# Mutations in an antibody Fv designed against a Massilia horti Rap1a domain protein

The target is the Rap1a immunity protein domain-containing protein from Massilia horti.

Target sequence: MIFGLLVVVGGYAAGAGKTILFPPQLSSTDFVRQWRGAPGFPADWPPRVQGDKAYAEGYLAAVVDLTQGTKWCSPAQMEPGERDDRVIYAVEKSPTNTNAAKALLDQYVARFPCQ

Starting Fv, numbered sequentially along each chain: VH: EVQLQQSGAELVKPGASVKLSCTASGFSITQYSMHWVKQRPEQGLEWIGRINIKKGDTKYDPKFQGKATITADTSSNTAYLQLSSLTSEDTAVYYCARSFPLDYWGQGTTLTVSS VL: DIVLTQSQKFMSTSVGDRVSVTCKASQNVGQFLAWYQQKPGQSPKALIYSASDRHSGVPDRFTGSGSGTDFTLTISNVQSEDLAEYFCQQDLLITWTFGGGTKLEIK

The two are predicted to dock like this:
């Protein structure tokens, strides 16, 4: 499977009315792939896979930091890791190739509404 | 393919200790929490505890504090359940499972504690 | 600890029937209830999480419903392979707890 990775060089609004995002938006499918990593021991993963995992962790943290307490509410009795695992599992079972941040937020809202 | 392979049946004497193993393939135990569950004949399922290796955190049901010790070896991708001071009450089938969710379970290990 | 009560230990039904297995929690667990199927001689198999969400590969004749303290697993169009014991489980609070189980017999 060959995906055209958009390597964004040269900035905004290059030419014929197209806006190039820096960096490209992360898809829900790519987020889950990065989060899950690879088979085997993490210390043996290629550096790129390790970097992808760290990126996914930071990506999730930013979504949570922006939206918790306003769009959805963490249950006081559930540890953050357990809360997040439920959301990621739900995104994995959702329609593929959507915006990752929106997919994550939709699942936080659906599963952990504010009372 | 995700699999959890547990060690073979054990027959032990009261007062001894035993260490049961659960080896994962198809995923890294550092990326999931690993749980242990007890099932006695004609009885329900009892949650023993879980280990979260990434967080460095282990939780137990109070009934198993001092009885059970959950550890892991990331180099062999194996979780362990150690049971000490065995009595006839410890005779059961023991399952490992990963979360979230508890979607994959090992085949179970039968422990018999008999004089 | 949150106690989960499955009031019926045994249920008997026929192929094609609709059957409901109930689970009552001693405290409000919101939607954080799961259902498992255990066939004779096998490990438990996950059916439902978050009260009503089916795991992949679980037939849609299995439906979870309820929230708070009262939960139901409904099996429509029961099949002979549904002969099993069914357990509810809450995953809101550590310690996680299971219901006592309901054995479903198929005539």

All structures and outcomes described here are computed predictions, and none is an experimental measurement.

Mutant 1. Carrying heavy-chain Y32D and light-chain D91E, the Fv is predicted to bind more weakly than the starting design. Heavy-chain Y32 hydrogen-bonds to target R36 and lies against it, whereas the short aspartate hardly reaches it. Light-chain E91 preserves the salt bridge and backbone hydrogen bond to target R86, so the missing tyrosine is the likelier cause.

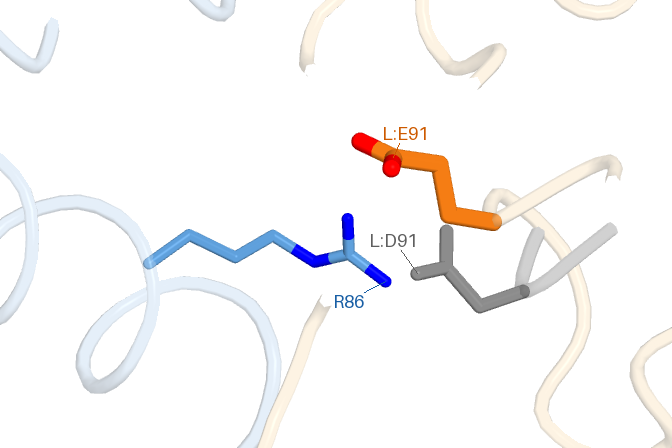
Light-chain D91E beside target R86, with the old side chain in gray, the new one in orange and target residues in blue. These views use one predicted model apiece and draw its polar contacts as dashes; some don't hold up in repeat predictions, and the text doesn't count them.

Mutant 2. Against the starting design, the heavy-chain S28M/F100W mutant ties on predicted affinity. Residue 28 trades target P42 for P39. Tryptophan retains the phenylalanine's contacts with target R86 and Y89, though not D85, suggesting that this helical surface accepts a larger aromatic ring.

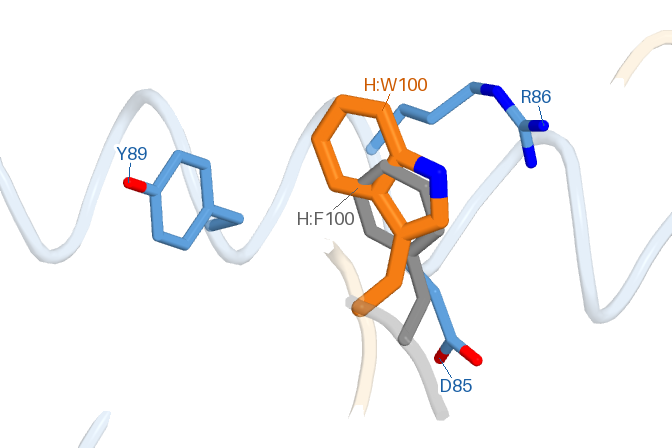
Heavy-chain F100W with target D85, R86 and Y89.

Mutant 3. For heavy-chain S28D/Y32F/K54M with light-chain Y49G, the prediction is little change in binding. The pose shifts, and heavy-chain D28 hydrogen-bonds to the backbone of target G40. Heavy-chain M54 gives up a salt bridge to target E57 for nonpolar contact with P42 and W45. Heavy-chain F32 only grazes target R36, and light-chain G49 loses target Y89. Gains and losses may cancel.

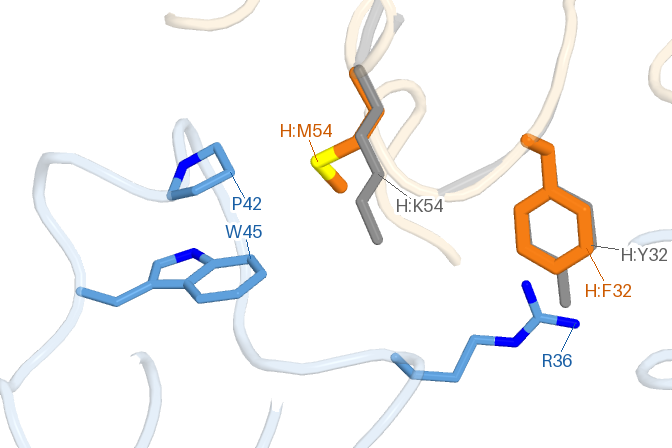
Heavy-chain Y32F/K54M near target R36, P42 and W45, with the old binder overlaid on the new pose.

Mutant 4. Heavy-chain Q31G leaves modelled binding about as it is. Glutamine rests on target W45 and hydrogen-bonds to K53, while glycine only brushes target R36. The glutamine side chain therefore appears dispensable in the starting design.

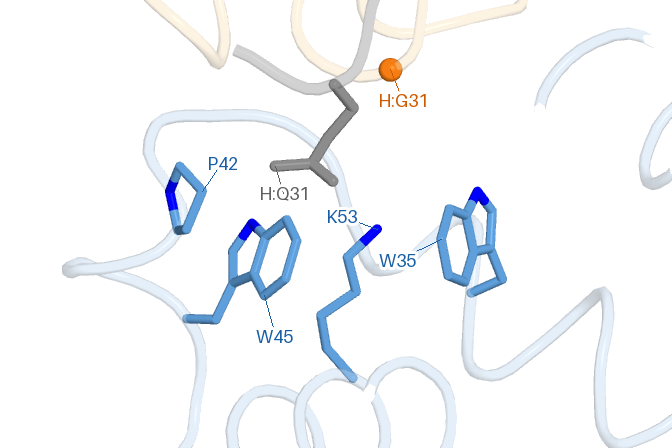
Heavy-chain Q31G with target W35, P42, W45 and K53.

Mutant 5. With heavy-chain Y32F/D103N and light-chain Y49D/L93P, predicted binding is down. In a shifted pose, heavy-chain F32 moves from target R36 to D85, and heavy-chain N103 loses a marginal contact with target Y89. Light-chain D49 and P93 retain little of the earlier packing against target Y89 and Q77, respectively. Several contacts loosen together, so no single mutation can be blamed.

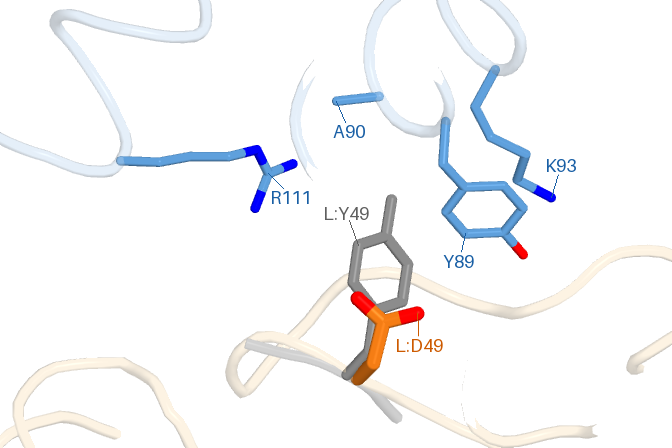
Light-chain Y49D with target Y89, A90, K93 and R111.

Mutant 6. For the Fv carrying heavy-chain D57N and light-chain Y49Q, computed association is on par with the starting design. Asparagine removes a negative charge near target E79, but the salt bridge from heavy-chain K55 to E79 also disappears, perhaps offsetting that relief. Light-chain Q49 still lies against target Y89, a contact that apparently needs no ring.

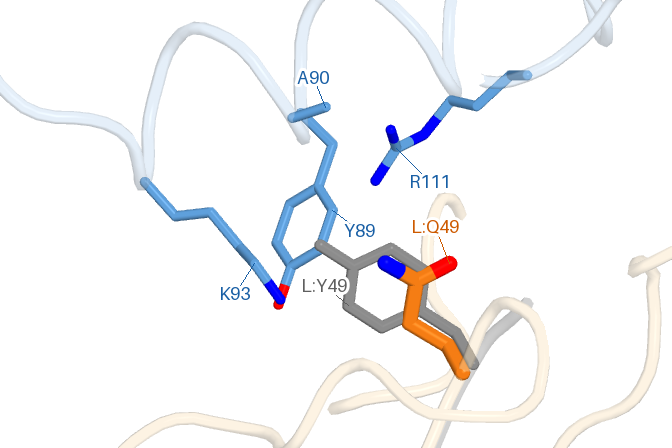
Light-chain Y49Q with target Y89, A90, K93 and R111.

Mutant 7. Carrying heavy-chain S28Q/R50Y, the Fv is expected to be a weaker binder than the starting design. Glutamine leaves target P42 for P39 and hydrogen-bonds to the G40 backbone. The neutral tyrosine cannot replace the arginine's salt bridge to target E79. That loss is a plausible cause, although mutant 3 loses the same bridge without a net penalty.

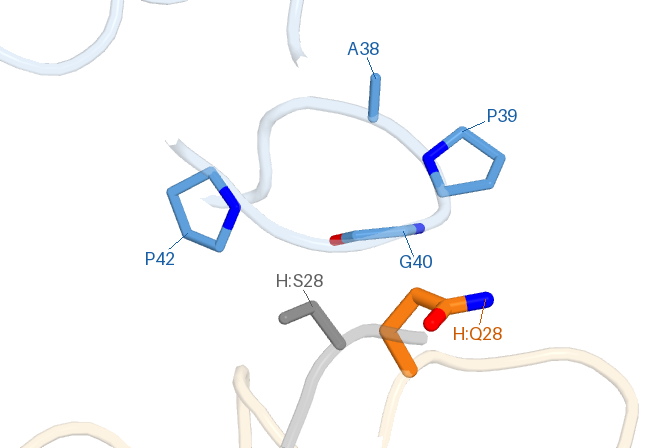
Heavy-chain S28Q with target A38, P39, G40 and P42.

Mutant 8. Against the starting design, the heavy-chain Q31T/Y32D mutant loses on predicted affinity. Threonine gives up target W45 and K53, aspartate gives up target R36, and the salt bridge from heavy-chain K54 to target E57 breaks. Since mutant 4 tolerates losing the glutamine and mutant 1 also suffers with Y32D, the aspartate is the main suspect.

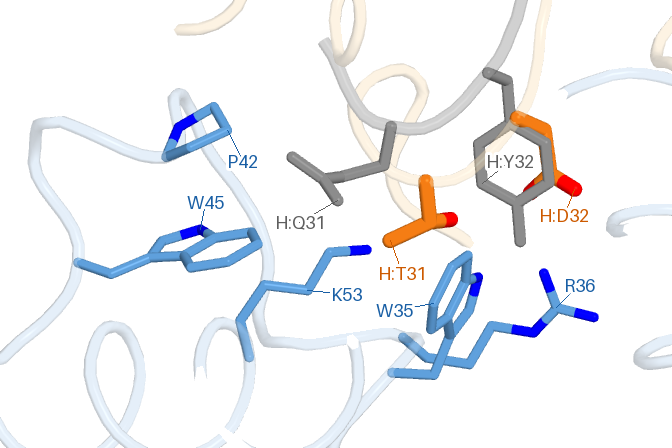
Heavy-chain Q31T/Y32D with target W35, R36, P42, W45 and K53.

Mutant 9. For heavy-chain T30Y with light-chain Y49E, the prediction is better binding, and this becomes the best design so far. Heavy-chain Y30 keeps target P42 and adds F41. Light-chain E49 stays against target Y89 and forms salt bridges to K93 and R111. Glutamate plausibly suits this basic patch by reaching charges that the shorter aspartate of mutant 5 does not, but either mutation could supply the gain.

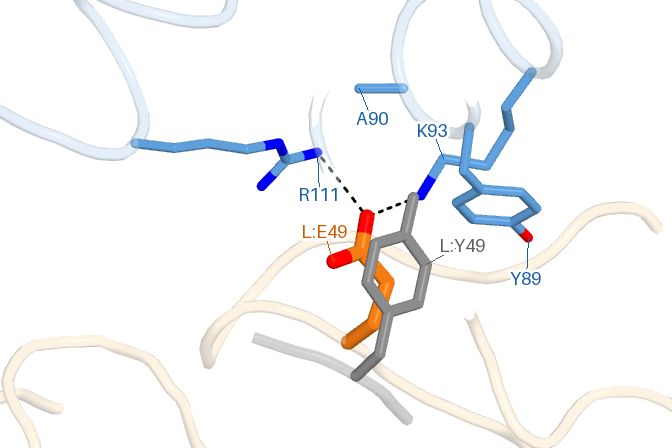
Light-chain Y49E with target Y89, A90, K93 and R111.

Mutant 10. Adding heavy-chain K54R/D103E to mutant 9 leaves predicted binding essentially unchanged, and neither mutation is kept at this step. Arginine remains near the like charge of target K53 but lacks the lysine's salt bridge to E57. Glutamate, like the aspartate before it, only skims target Y89. Neither longer side chain finds a new partner.

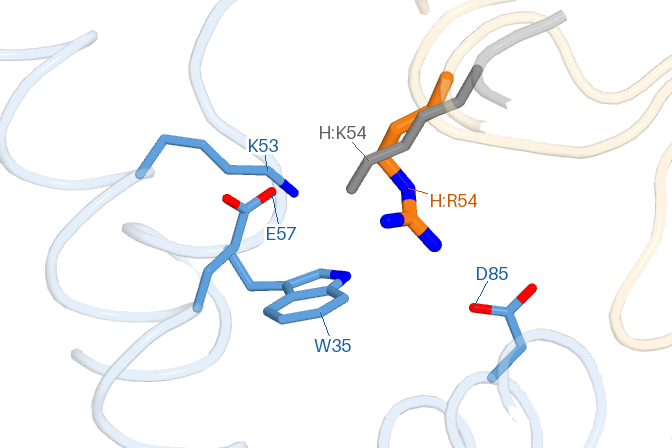
Heavy-chain K54R with target W35, K53, E57 and D85.

Mutant 11. With heavy-chain Q31G/K54R/D103E and light-chain G30E added to mutant 9, modelled binding is up, and all four mutations are carried forward. The pose shifts, and heavy-chain G31 exchanges target W45 and K53 for a backbone hydrogen bond to R36. Heavy-chain R54 lies along target W35 and K53, hydrogen-bonds to the W35 backbone and pairs with E57. Heavy-chain E103 gains a salt bridge to target K93, while light-chain E30 just reaches target P75. The heavy-chain mutations bring no gain in mutants 4 and 10, so they may cooperate, with glycine making room for the new pose. A contribution from light-chain G30E cannot be excluded.

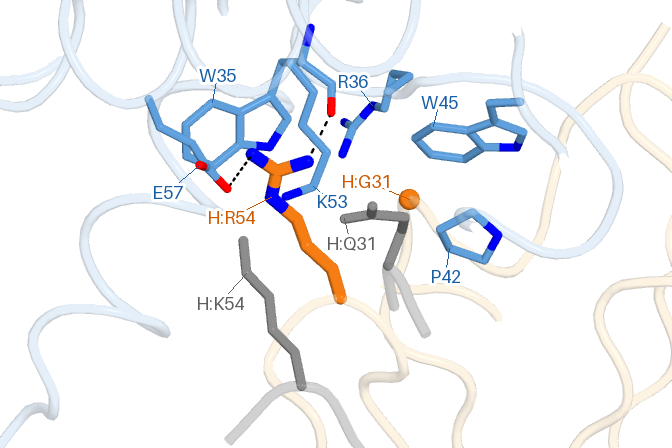
Heavy-chain Q31G/K54R with target W35, R36, P42, W45, K53 and E57.

Mutant 12. For the Fv carrying heavy-chain G31L/R54K, computed association is disfavored relative to mutant 11, the best design so far. Leucine contacts target P42 and W45, but the pose moves and the backbone hydrogen bond to target R36 is lost. Lysine keeps the salt bridge to target E57 without the arginine's hold on W35. This fits the idea that glycine and arginine work together.

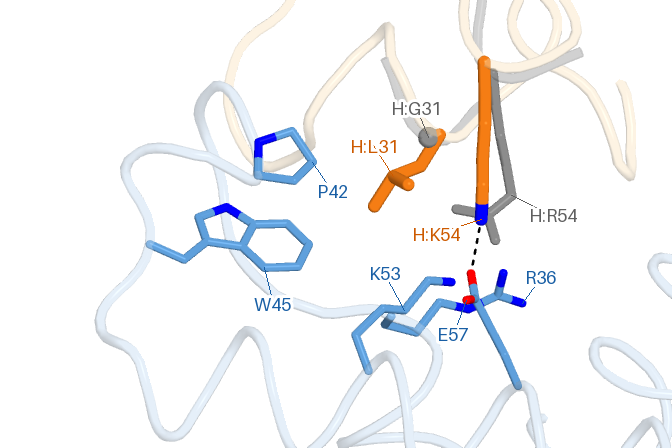
Heavy-chain G31L/R54K near target R36, P42, W45, K53 and E57, with the old binder overlaid on the new pose.

Mutant 13. Carrying heavy-chain S33F and light-chain N28Y/E49W/H55Q, the Fv is predicted to bind more weakly than mutant 11. Heavy-chain F33 trades a backbone hydrogen bond to target Y89 for contact with G81, E82 and D85. Light-chain W49 covers target Y89, A90 and R111 but forfeits the R111 salt bridge. Light-chain Q55 hydrogen-bonds to target Y89, and light-chain Y28 makes no lasting contact. The added bulk seems a poor substitute for polar pairing on this charged surface.

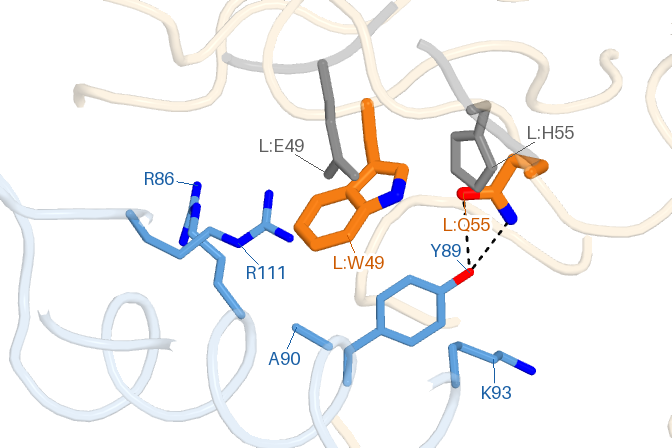
Light-chain E49W/H55Q with target R86, Y89, A90, K93 and R111.

Mutant 14. Against the best design so far, the heavy-chain F100Y mutant ties on predicted affinity. The ring stays on target R86 and Y89 and gains a hydrogen bond to R86, while its backbone bond moves from target K93 to Y89. Heavy-chain S33 and N52 lose hydrogen bonds to the target, which may offset the gain.

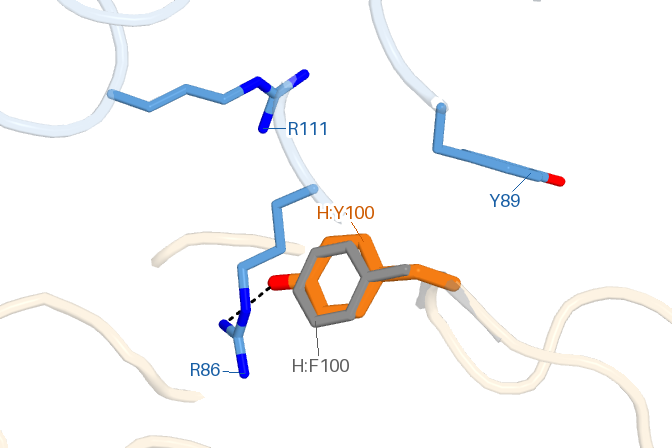
Heavy-chain F100Y with target R86, Y89 and R111.

Mutant 15. With heavy-chain R50A/F100A and light-chain F32V/L92F, predicted binding is down from mutant 11. Heavy-chain A50 loses the arginine's salt bridge, which in this pose is to target E82, and heavy-chain A100 retains only target Y89. Light-chain V32 keeps target M78 but loses P75 and F112. Light-chain F92 adds target P75, apparently too little to make up for three shortened side chains.

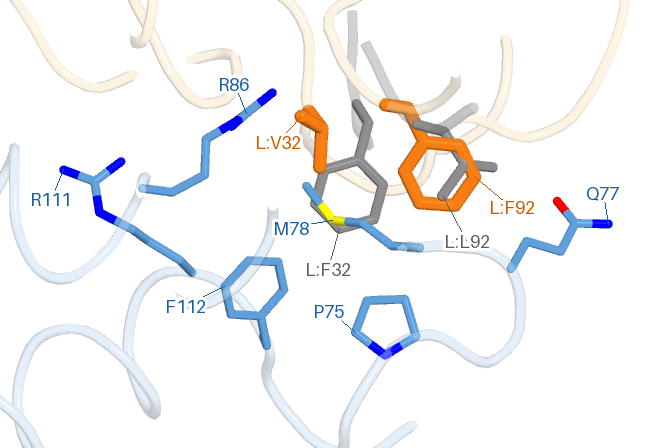
Light-chain F32V/L92F with target P75, Q77, M78, R86, R111 and F112.

Mutant 16. Heavy-chain Y30T, which restores the starting residue, strengthens modelled binding over mutant 11 and is kept. Tyrosine contacts target P42, W45 and K53, whereas threonine keeps W45 and hydrogen-bonds to the G40 backbone. Heavy-chain S28 and I53 gain target P39 and F41, respectively, suggesting a closer fit to this loop. The result hints that light-chain Y49E drives the gain in mutant 9, although the pose there differs.

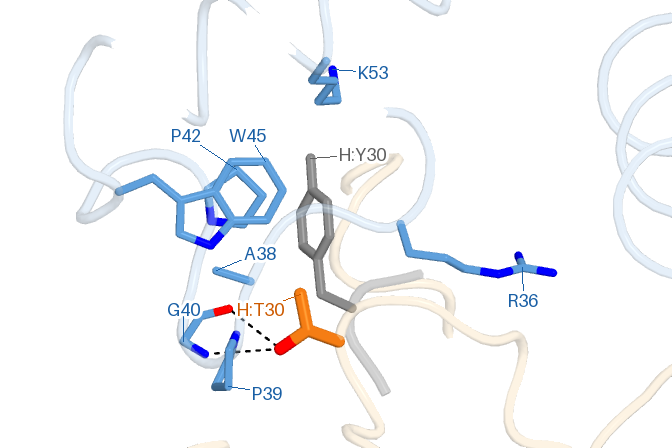
Heavy-chain Y30T with target R36, A38, P39, G40, P42, W45 and K53.

Mutant 17. For heavy-chain S33A/I53V/K55V/F100K, the prediction is far weaker binding than mutant 16. Alanine loses the backbone hydrogen bond to target Y89, and heavy-chain V53 loses target F41. Heavy-chain V55 gives up both a salt bridge to target D85 and a hydrogen bond to the G81 backbone. Heavy-chain K100 still contacts target R86 and Y89 but loses its backbone bond to K93, and its charge may suit these basic neighbors poorly. The share of each mutation is unresolved.

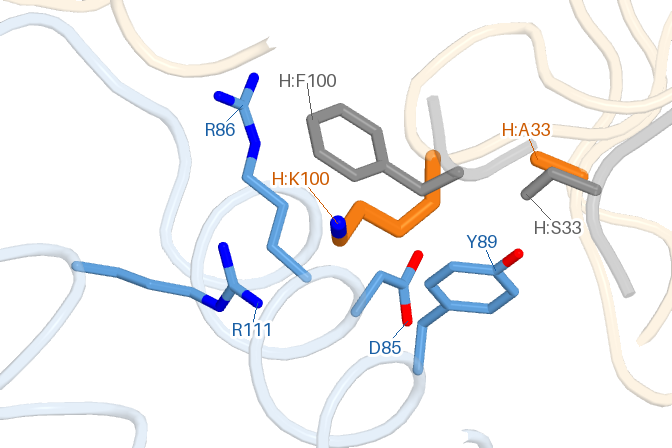
Heavy-chain S33A/F100K with target D85, R86, Y89 and R111.

Mutant 18. For the Fv carrying heavy-chain G31R/I53L, computed association is disfavored relative to mutant 16. Arginine preserves the backbone hydrogen bond to target R36, adds contact with R36 and A38, and bonds to the G37 backbone. Leucine has only slight contact with target F41, where isoleucine is packed, and heavy-chain R54 loses target R36. These mixed changes do not clearly explain the decline.

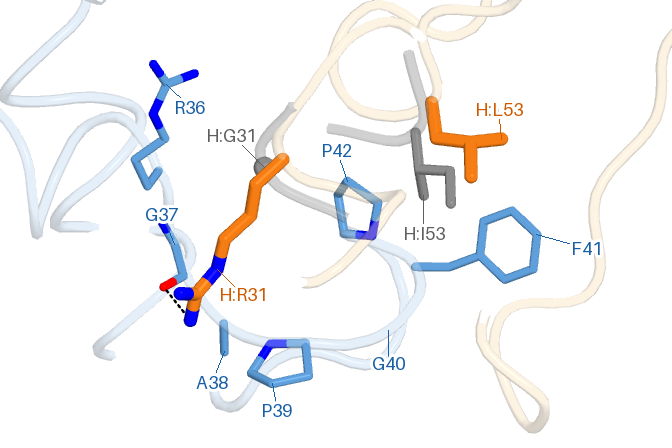
Heavy-chain G31R/I53L with target R36, G37, A38, P39, G40, F41 and P42.

The best design overall is mutant 16, which carries heavy-chain Q31G/K54R/D103E and light-chain G30E/Y49E. It is predicted to bind far better than the starting Fv, and its interface is modelled with confidence.

Final sequence: VH: EVQLQQSGAELVKPGASVKLSCTASGFSITGYSMHWVKQRPEQGLEWIGRINIRKGDTKYDPKFQGKATITADTSSNTAYLQLSSLTSEDTAVYYCARSFPLEYWGQGTTLTVSS VL: DIVLTQSQKFMSTSVGDRVSVTCKASQNVEQFLAWYQQKPGQSPKALIESASDRHSGVPDRFTGSGSGTDFTLTISNVQSEDLAEYFCQQDLLITWTFGGGTKLEIK

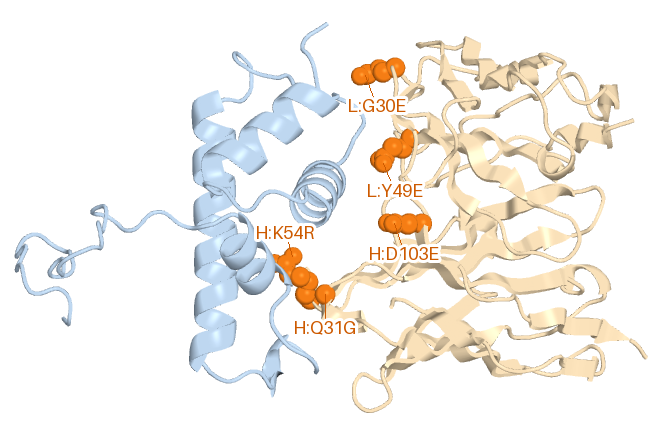
The final complex, with the target in pale blue, the Fv in pale orange and side chains that differ from the start as orange spheres.

The predictions favor a binder that matches the target's charged patches. Heavy-chain R50, R54, K55 and K59 meet target E82, E57, D85 and E79, respectively. Light-chain E49, light-chain D91 and heavy-chain E103 likewise meet target R111, R86 and K93. Along target residues 35 to 45, the final pose favors small residues, heavy-chain T30 and G31, together with heavy-chain I53 against target F41 and the long heavy-chain R54 against target W35.

Aromatic rings are favored at three positions: heavy-chain Y32 against target R36, Y89 and E92; heavy-chain F100 against target R86 and Y89; and light-chain F32 against target P75, M78 and F112. Tyrosine serves about equally well at heavy-chain 100, as does tryptophan in an earlier double mutant.

The predictions argue against aspartate at heavy-chain 32, bulky replacements for heavy-chain G31, removal of the charge at heavy-chain 50 or 55 or light-chain 49, and loss of the ring at heavy-chain 100 or light-chain 32. These cautions are inferred from mutants with several mutations each. Overall, the predictions favor paired charges, retained aromatic contacts and backbone hydrogen bonds over added bulk.